The target is a DUF3572 domain-containing protein from an unclassified Pararhizobium.

Target sequence: MKHKANFERTNRESAEATAVQALGFLAQDKFVLERFLSVTGIAPDRVRQAAATPGFLAGVLDYIMQNESLLLTFSANHNVDAETIVAAHRCLCGPNSE

Starting nanobody (VHH) binder, numbered sequentially along the chain: QVQLVESGGGLVQAGGSLRLSCAASGNFYKILGMGWYRQTPGSQRELVATIIVKDGRFAGNTNYVDSVKGRFTISGDNAKNTVYLQMSSLKPEDTAVYYCNLLAISADDDNIYNYWGQGTQVTVSS

Backbone model:
């Protein structure tokens, strides 16, 4: 017996974990992290506040997905296939249903 | 001056159990998550388990690599800024150096940092 709410919680928890891993990947190189913040409009002194929002983690995955070099490197280094990354992004962007 | 100190590694027979600990010290505004990775000689470091901070606590979002699901459990103690990896039903394939990882916003400069420990060896004999 499956409930949609339980399924969504499991998927969202997994998606958030993937996004935090991706953030950690970006943070390994300060130039990479700074470019992410710049592209997403986050001033360096606003990182604390931005990191508390639900959209922040979705933005991390969106940024990686738009840069194939980052996507391939992250996927290889964390043993996470691109399909998993795309699914996590979809989940965090506010699912249509499921 | 963030430091991560891993402990609890060692030699264990196949089928046995170990509990790894990782204590974080430093001045943090916010810990975003912690995790465990492992590495064997000649291979890339692979994810083992992560736990996300929710509402200021290690209370929610976990992720495991498929090979350890059902055998390993990650948990945390917020009062000690410490995460644990309870490892059960250990296999020789689990032999590796295990590294603790912390992703946090530093209270000193409000920047996001990715921190690693020095590693602790786990050896599972058959």
């Amino acid at each position: 017996m499956k409930h949609k709410a339980n399924f969504e919680r499991t998927n969202r928890e997994s998606a958030e974990a993937t996004a935090v891993q991706a953030l950690g990947f970006l943070a390994q190189d300060k130039f990479v992290l700074e470019r992410f913040l710049s592209v997403t409009g986050i001033a360096p002194d606003r990182v604390r506040q931005a990191a508390a929002t639900p959209g922040f983690l979705a933005g991390v995955l969106d940024y990686i997905m738009q840069n194939e070099s980052l996507l391939l490197t992250f996927s290889a280094n964390h043993n996470v296939d691109a399909e998993t990354i795309v699914a996590a992004h979809r989940c965090l962007c506010g699912p249509n249903s499921e | 001056q963030v430091q991560l100190v891993e402990s609890g590694g060692g030699l264990v027979q196949a089928g046995g159990s170990l509990r790894l600990s990782c204590a974080a010290s430093g001045n943090f505004y916010k810990i975003l998550g912690m995790g465990w990775y492992r590495q064997t000689p000649g291979s890339q470091r692979e994810l083992v388990a992560t736990i996300i901070v929710k509402d200021g606590r290690f209370a929610g979002n976990t992720n495991y690599v498929d090979s350890v699901k059902g055998r390993f459990t990650i948990s945390g103690d917020n009062a000690k800024n410490t995460v644990y990896l309870q490892m059960s039903s250990l296999k020789p394939e689990d032999t590796a150096v295990y590294y603790c990882n912390l992703l946090a916003i530093s209270a000193d400069d409000d920047n996001i940092y990715n921190y690693w420990g020095q590693g602790t060896q786990v050896t599972v004999s058959s």

All structures and binding effects described here are computed, not measured.

Trial 1 introduces L103F/I105Q into CDR3 of the starting sequence, the initial working design. Predicted affinity falls sharply. Originally, binder Leu103 rests on target Leu23 and Gly24, and binder Ile105 lies against target Arg48; the variant cannot be placed reliably. A phenyl ring may crowd the target helix, or glutamine may be too polar, but the two effects cannot be separated.

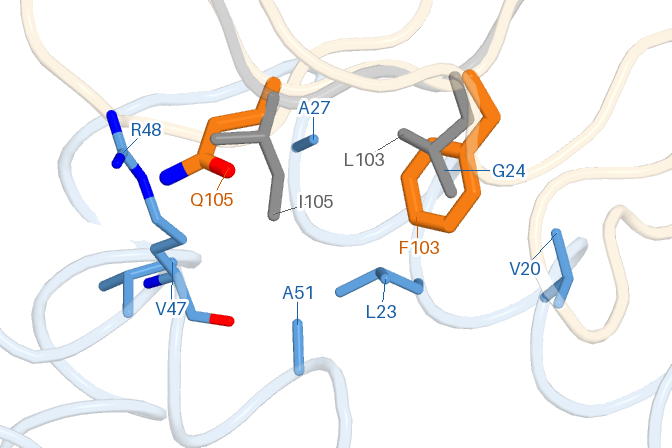
L103F/I105Q overlaid on the earlier pose, with old side chains in gray, new ones in orange and target residues, including Leu23, Gly24 and Arg48, in blue. Dashes in these pictures mark polar contacts in a single prediction; the description keeps to bonds found in a majority of the models.

Trial 2 tests K30G/L103Q, and predicted binding is far weaker. Binder Lys30 in CDR1 only grazes target Ala51 and Ala52, so suspicion falls mainly on putting a polar amide against target Leu23 and Gly24. With no dependable pose for the variant, this remains an inference.

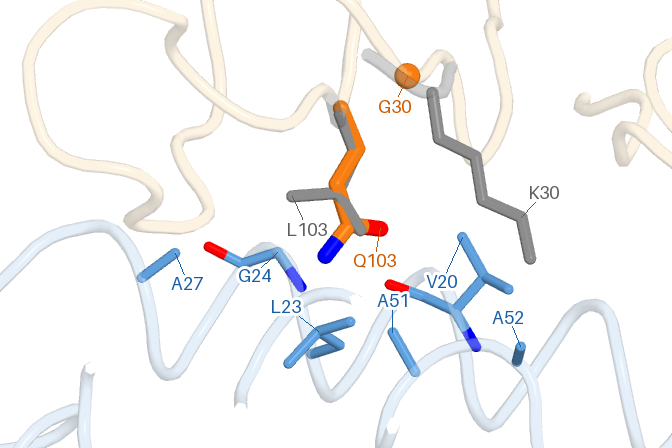
K30G/L103Q superimposed on the earlier pose, with target Leu23, Gly24, Ala51 and Ala52.

Trial 3 makes the single mutation I112W, which underperforms badly in silico. Ile112 in CDR3 sits against target Leu23 and Val47, and tryptophan leaves the binding mode uncertain. Both side chains are hydrophobic, so the size or shape of the indole is the likely problem.

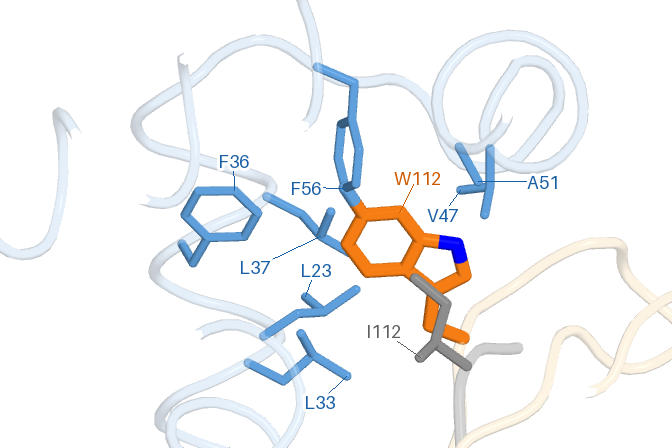
I112W among target Leu23, Leu33, Val47 and Phe56.

With I52M/I112E in trial 4, computed binding goes down steeply. Ile52 in CDR2 normally covers target Ala17 and Val20, but no convincing complex emerges here. Burying glutamate against target Leu23 and Val47 is plausibly costly, although methionine may also contribute.

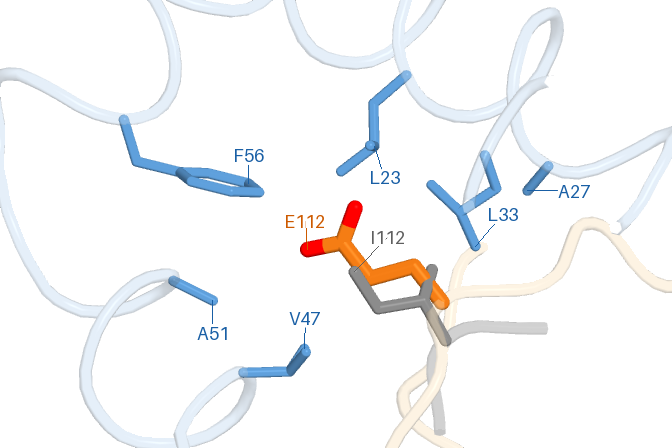
I112E laid onto the earlier pose beside target Leu23, Val47 and Phe56.

Trial 5 tries I52E alone. The modelled interface deteriorates, and the binder's placement becomes unreliable. Target Ala17 and Val20, which the isoleucine contacts, have nonpolar side chains and probably cannot compensate a carboxylate for losing its water.

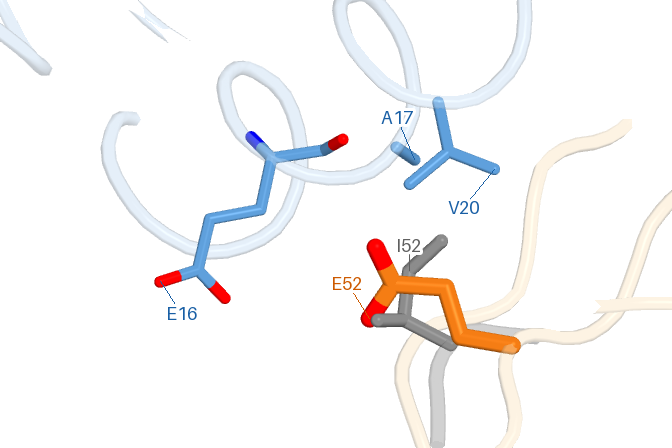
I52E near target Glu16, Ala17 and Val20.

Trial 6 places Y29R in CDR1, and predicted affinity is essentially unchanged. Like the tyrosine, the new arginine lies against target Arg48, though it brings two positive charges close together. Retained packing may offset the repulsion. The mutation is not kept.

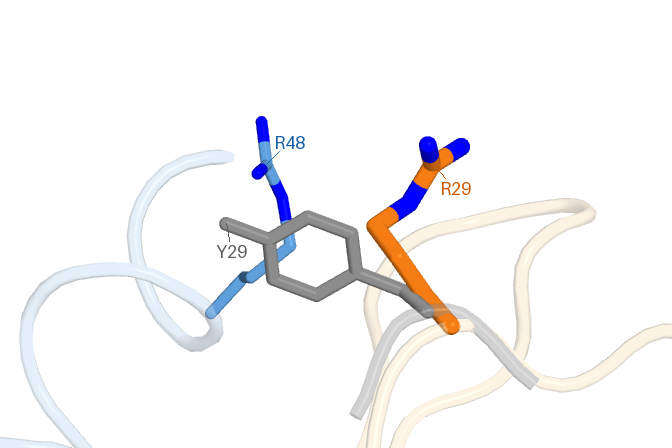
Y29R beside target Arg48.

In trial 7, K30S/A104V leaves computed binding about level. Binder Ser30 gives up the lysine's marginal contact with target Ala51 and Ala52, while CDR3 position 104 has no consistent target contact as either alanine or valine. Neither side chain appears important to the interface, and the working design stays as it is.

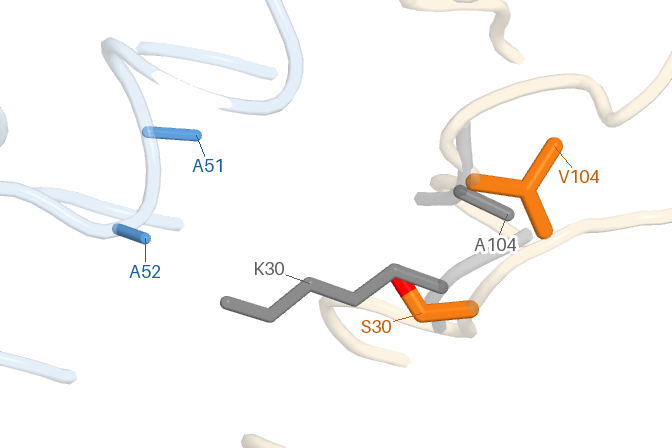
K30S/A104V with target Ala51 and Ala52.

Trial 8 combines G33P/L103R, and predicted binding is much weaker. Beforehand, Gly33 in CDR1 just brushes target Val20 and binder Leu103 covers target Leu23 and Gly24; afterwards there is no trustworthy pose. Arginine could force a charge onto a nonpolar surface, and proline could distort the binder's backbone.

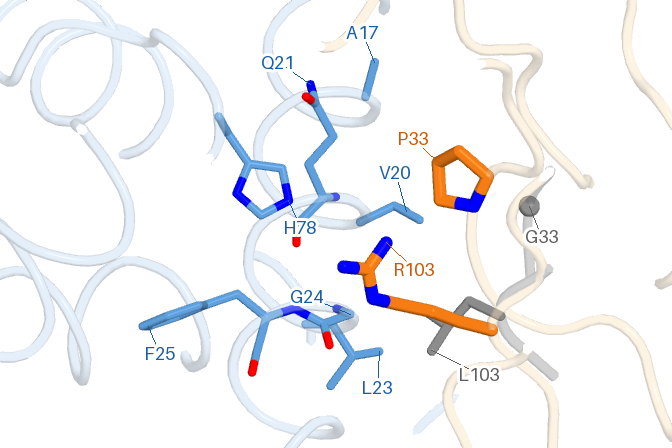
G33P/L103R overlaid on the earlier pose, with target Val20, Gln21, Leu23 and Gly24.

Trial 9 applies Y29N/I52K, and computed binding goes down by a wide margin. In the working design, binder Tyr29 lies against target Arg48 and binder Ile52 covers target Ala17 and Val20; the variant settles into no reliable position. Like glutamate in trial 5, lysine at position 52 probably brings an unwelcome charge to this nonpolar patch, though the shorter asparagine at position 29 may add to the loss.

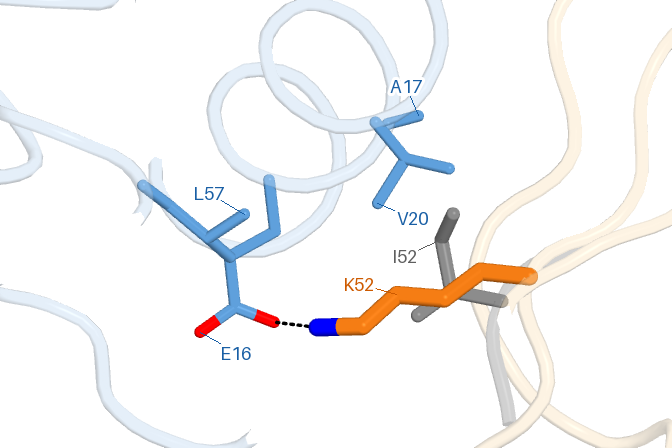
I52K near target Glu16, Ala17, Val20 and Leu57.

Trial 10 tests G33Y, and predicted affinity rises sharply. Where glycine hardly reaches target Val20, tyrosine packs against both Val20 and Gly24. Lacking a side chain, target Gly24 leaves room on the helix surface that the ring probably fills. Elsewhere, binder Tyr37 trades packing on target His78 for a hydrogen bond to target Gln28, and binder Thr50 gains one to target Gln21. Binder Lys54 takes over from Asn61 in packing against target Glu13. This variant becomes the working design.

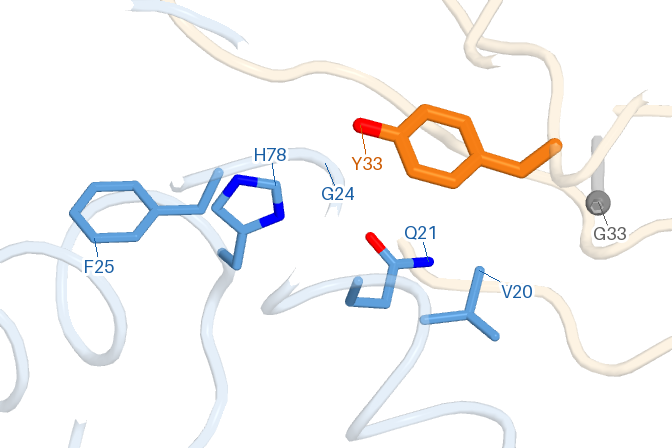
G33Y with target Val20, Gln21 and Gly24.

Trial 11 introduces I105L/N111T, and the modelled interface deteriorates severely. In the working design, these CDR3 residues contact target Arg48 and Pro44, respectively. The variant has no well-defined pose, so the contacts do not explain why such modest substitutions cost so much.

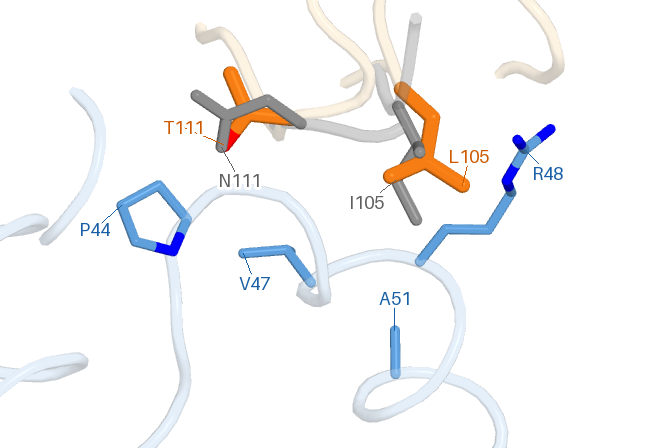
I105L/N111T near target Pro44, Val47 and Arg48.

Trial 12, Y29L/L103I, strongly underperforms in silico. Binder Leu29 still meets target Arg48, but binder Ile103 now touches target Val20, Gln21 and Gly24, leaving Leu23. The pose shifts: binder Tyr33 slides from target Gly24 to Gln21, and the hydrogen bonds gained with G33Y disappear, although new polar contacts form with target His78 and Glu16. Isoleucine's branch near the backbone may cause the displacement, but Y29L is not ruled out.

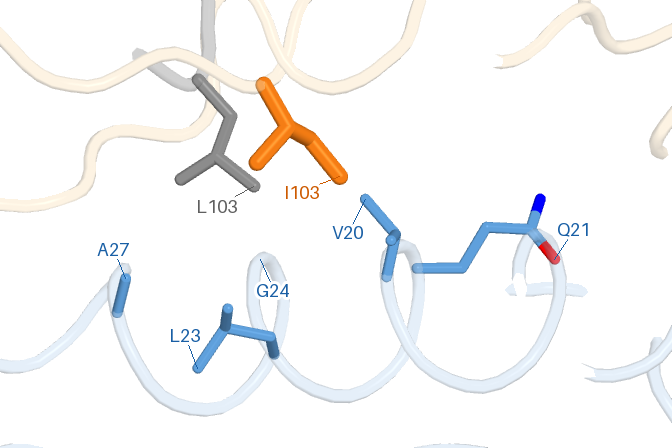
L103I with target Val20, Gln21, Leu23 and Gly24.

Trial 13 applies Y29F/K54R, and predicted binding is stronger. Binder Phe29 keeps the packing on target Arg48, suggesting that the hydroxyl is dispensable. In CDR2, Arg54 still lies against target Glu13 but exchanges lysine's salt bridge for a hydrogen bond to that residue's backbone. The guanidinium group, with its several donors, may suit this acidic stretch. Neither mutation is tested alone, and both are carried forward.

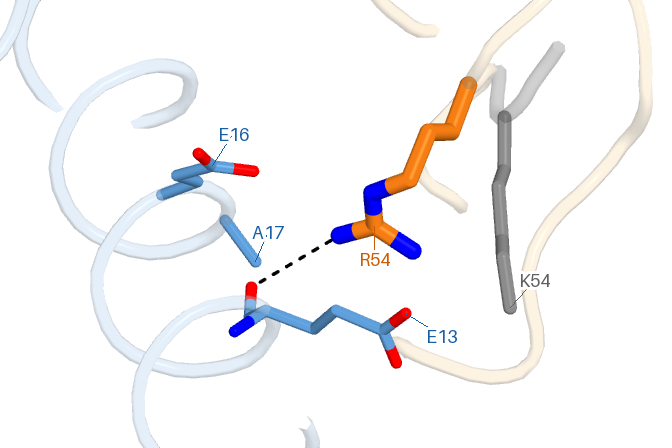
K54R beside target Glu13, Glu16 and Ala17.

With T50I/N111Y in trial 14, the modelled interface improves. In CDR3, Asn111 contacts only target Pro44, whereas tyrosine also reaches target Leu33, Leu37 and Val47. Ile50 in CDR2 retains packing on target Gln21 without threonine's hydrogen bond, and framework Asn63 supplies one instead. Binder Ile52 and Ile105 lose their packing on target Val20 and Arg48, respectively, and binder Asp110 loses a backbone hydrogen bond to target Val47. Broader hydrophobic burial plausibly outweighs these losses, though the gain belongs to the pair. Both join the working design.

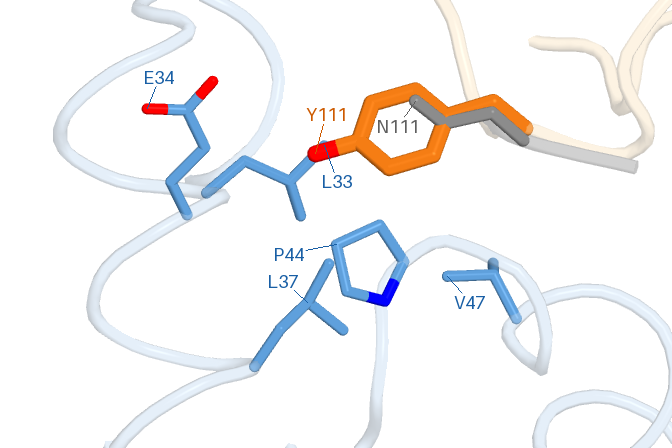
N111Y among target Leu33, Leu37, Pro44 and Val47.

Trial 15 makes R54G/N114S, and predicted affinity holds roughly steady. Binder Gly54 abandons arginine's contacts with target Glu13 and its salt bridge to target Glu16. In CDR3, Ser114 lacks asparagine's hydrogen bonds to the backbone of target Gly24 and Ala27, but rests on Ala27 and Gln28. Binder Tyr37 gains a hydrogen bond to target His78, and binder Trp116 meets target Gln28. These gains may compensate, or the lost bonds may be worth little. Neither mutation is adopted.

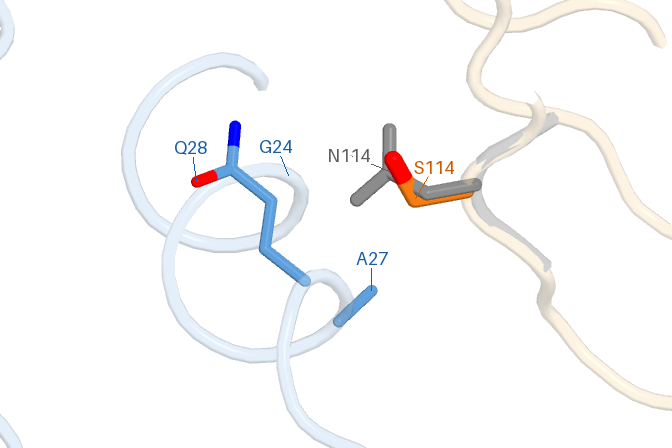
N114S with target Gly24, Ala27 and Gln28.

Trial 16 tests I105M/D110S in CDR3, and computed binding goes down markedly. Binder Asp110 holds target Arg48 through packing, a salt bridge and a hydrogen bond between backbones; serine still packs and hydrogen-bonds there but has no charge. Binder Met105 contacts target Val47 and Arg48, where isoleucine only skims Arg48 and Ala51. Among other rearrangements, binder Tyr37 switches from target Gln28 to His78. The lost salt bridge is a likely cause, though methionine could also be disruptive.

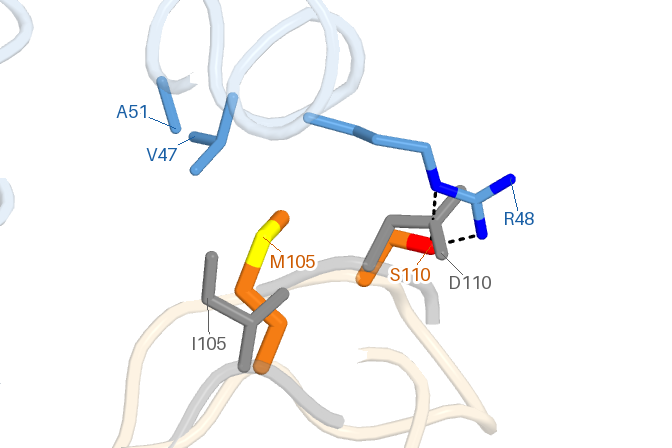
I105M/D110S beside target Val47, Arg48 and Ala51.

The best design overall is that of trial 14, carrying Y29F/G33Y/T50I/K54R/N111Y. Its predicted binding is far stronger than that of the starting nanobody, and its interface is modelled with confidence.

Final sequence: QVQLVESGGGLVQAGGSLRLSCAASGNFFKILYMGWYRQTPGSQRELVAIIIVRDGRFAGNTNYVDSVKGRFTISGDNAKNTVYLQMSSLKPEDTAVYYCNLLAISADDDYIYNYWGQGTQVTVSS

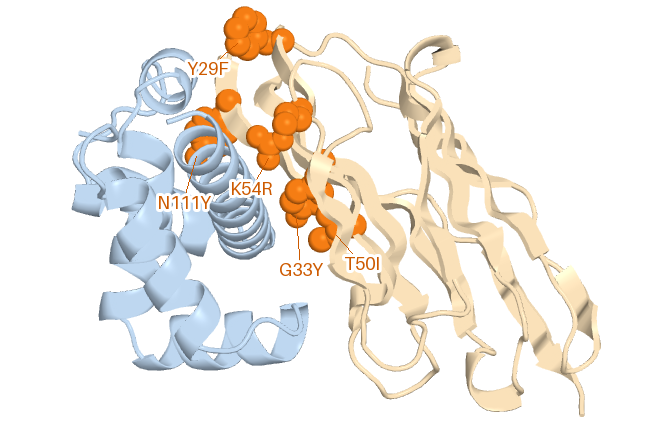
The final complex, with the target in pale blue, the binder in pale orange and side chains that differ from the start as orange spheres.

The predictions favor a binder that covers the target's nonpolar surface with closely fitting side chains. The clearest gain comes from tyrosine at binder position 33, over target Val20 and Gly24. Binder Leu103 and Ile112 are best retained around target Leu23, as is binder Ile52 against target Ala17. Binder Tyr111, favored together with Ile50, extends the coverage to target Leu33, Leu37 and Val47. Around target Arg48, the predictions support keeping binder Asp110 and Ile105, while position 29 accepts either an aromatic residue or arginine. The polar contacts of binder Arg54 and Asn114 appear replaceable. The changes to avoid are charged or polar residues at binder positions 52, 103 and 112, and probably larger or differently branched hydrophobic ones at 103 and 112, although only I52E and I112W show these penalties in isolation.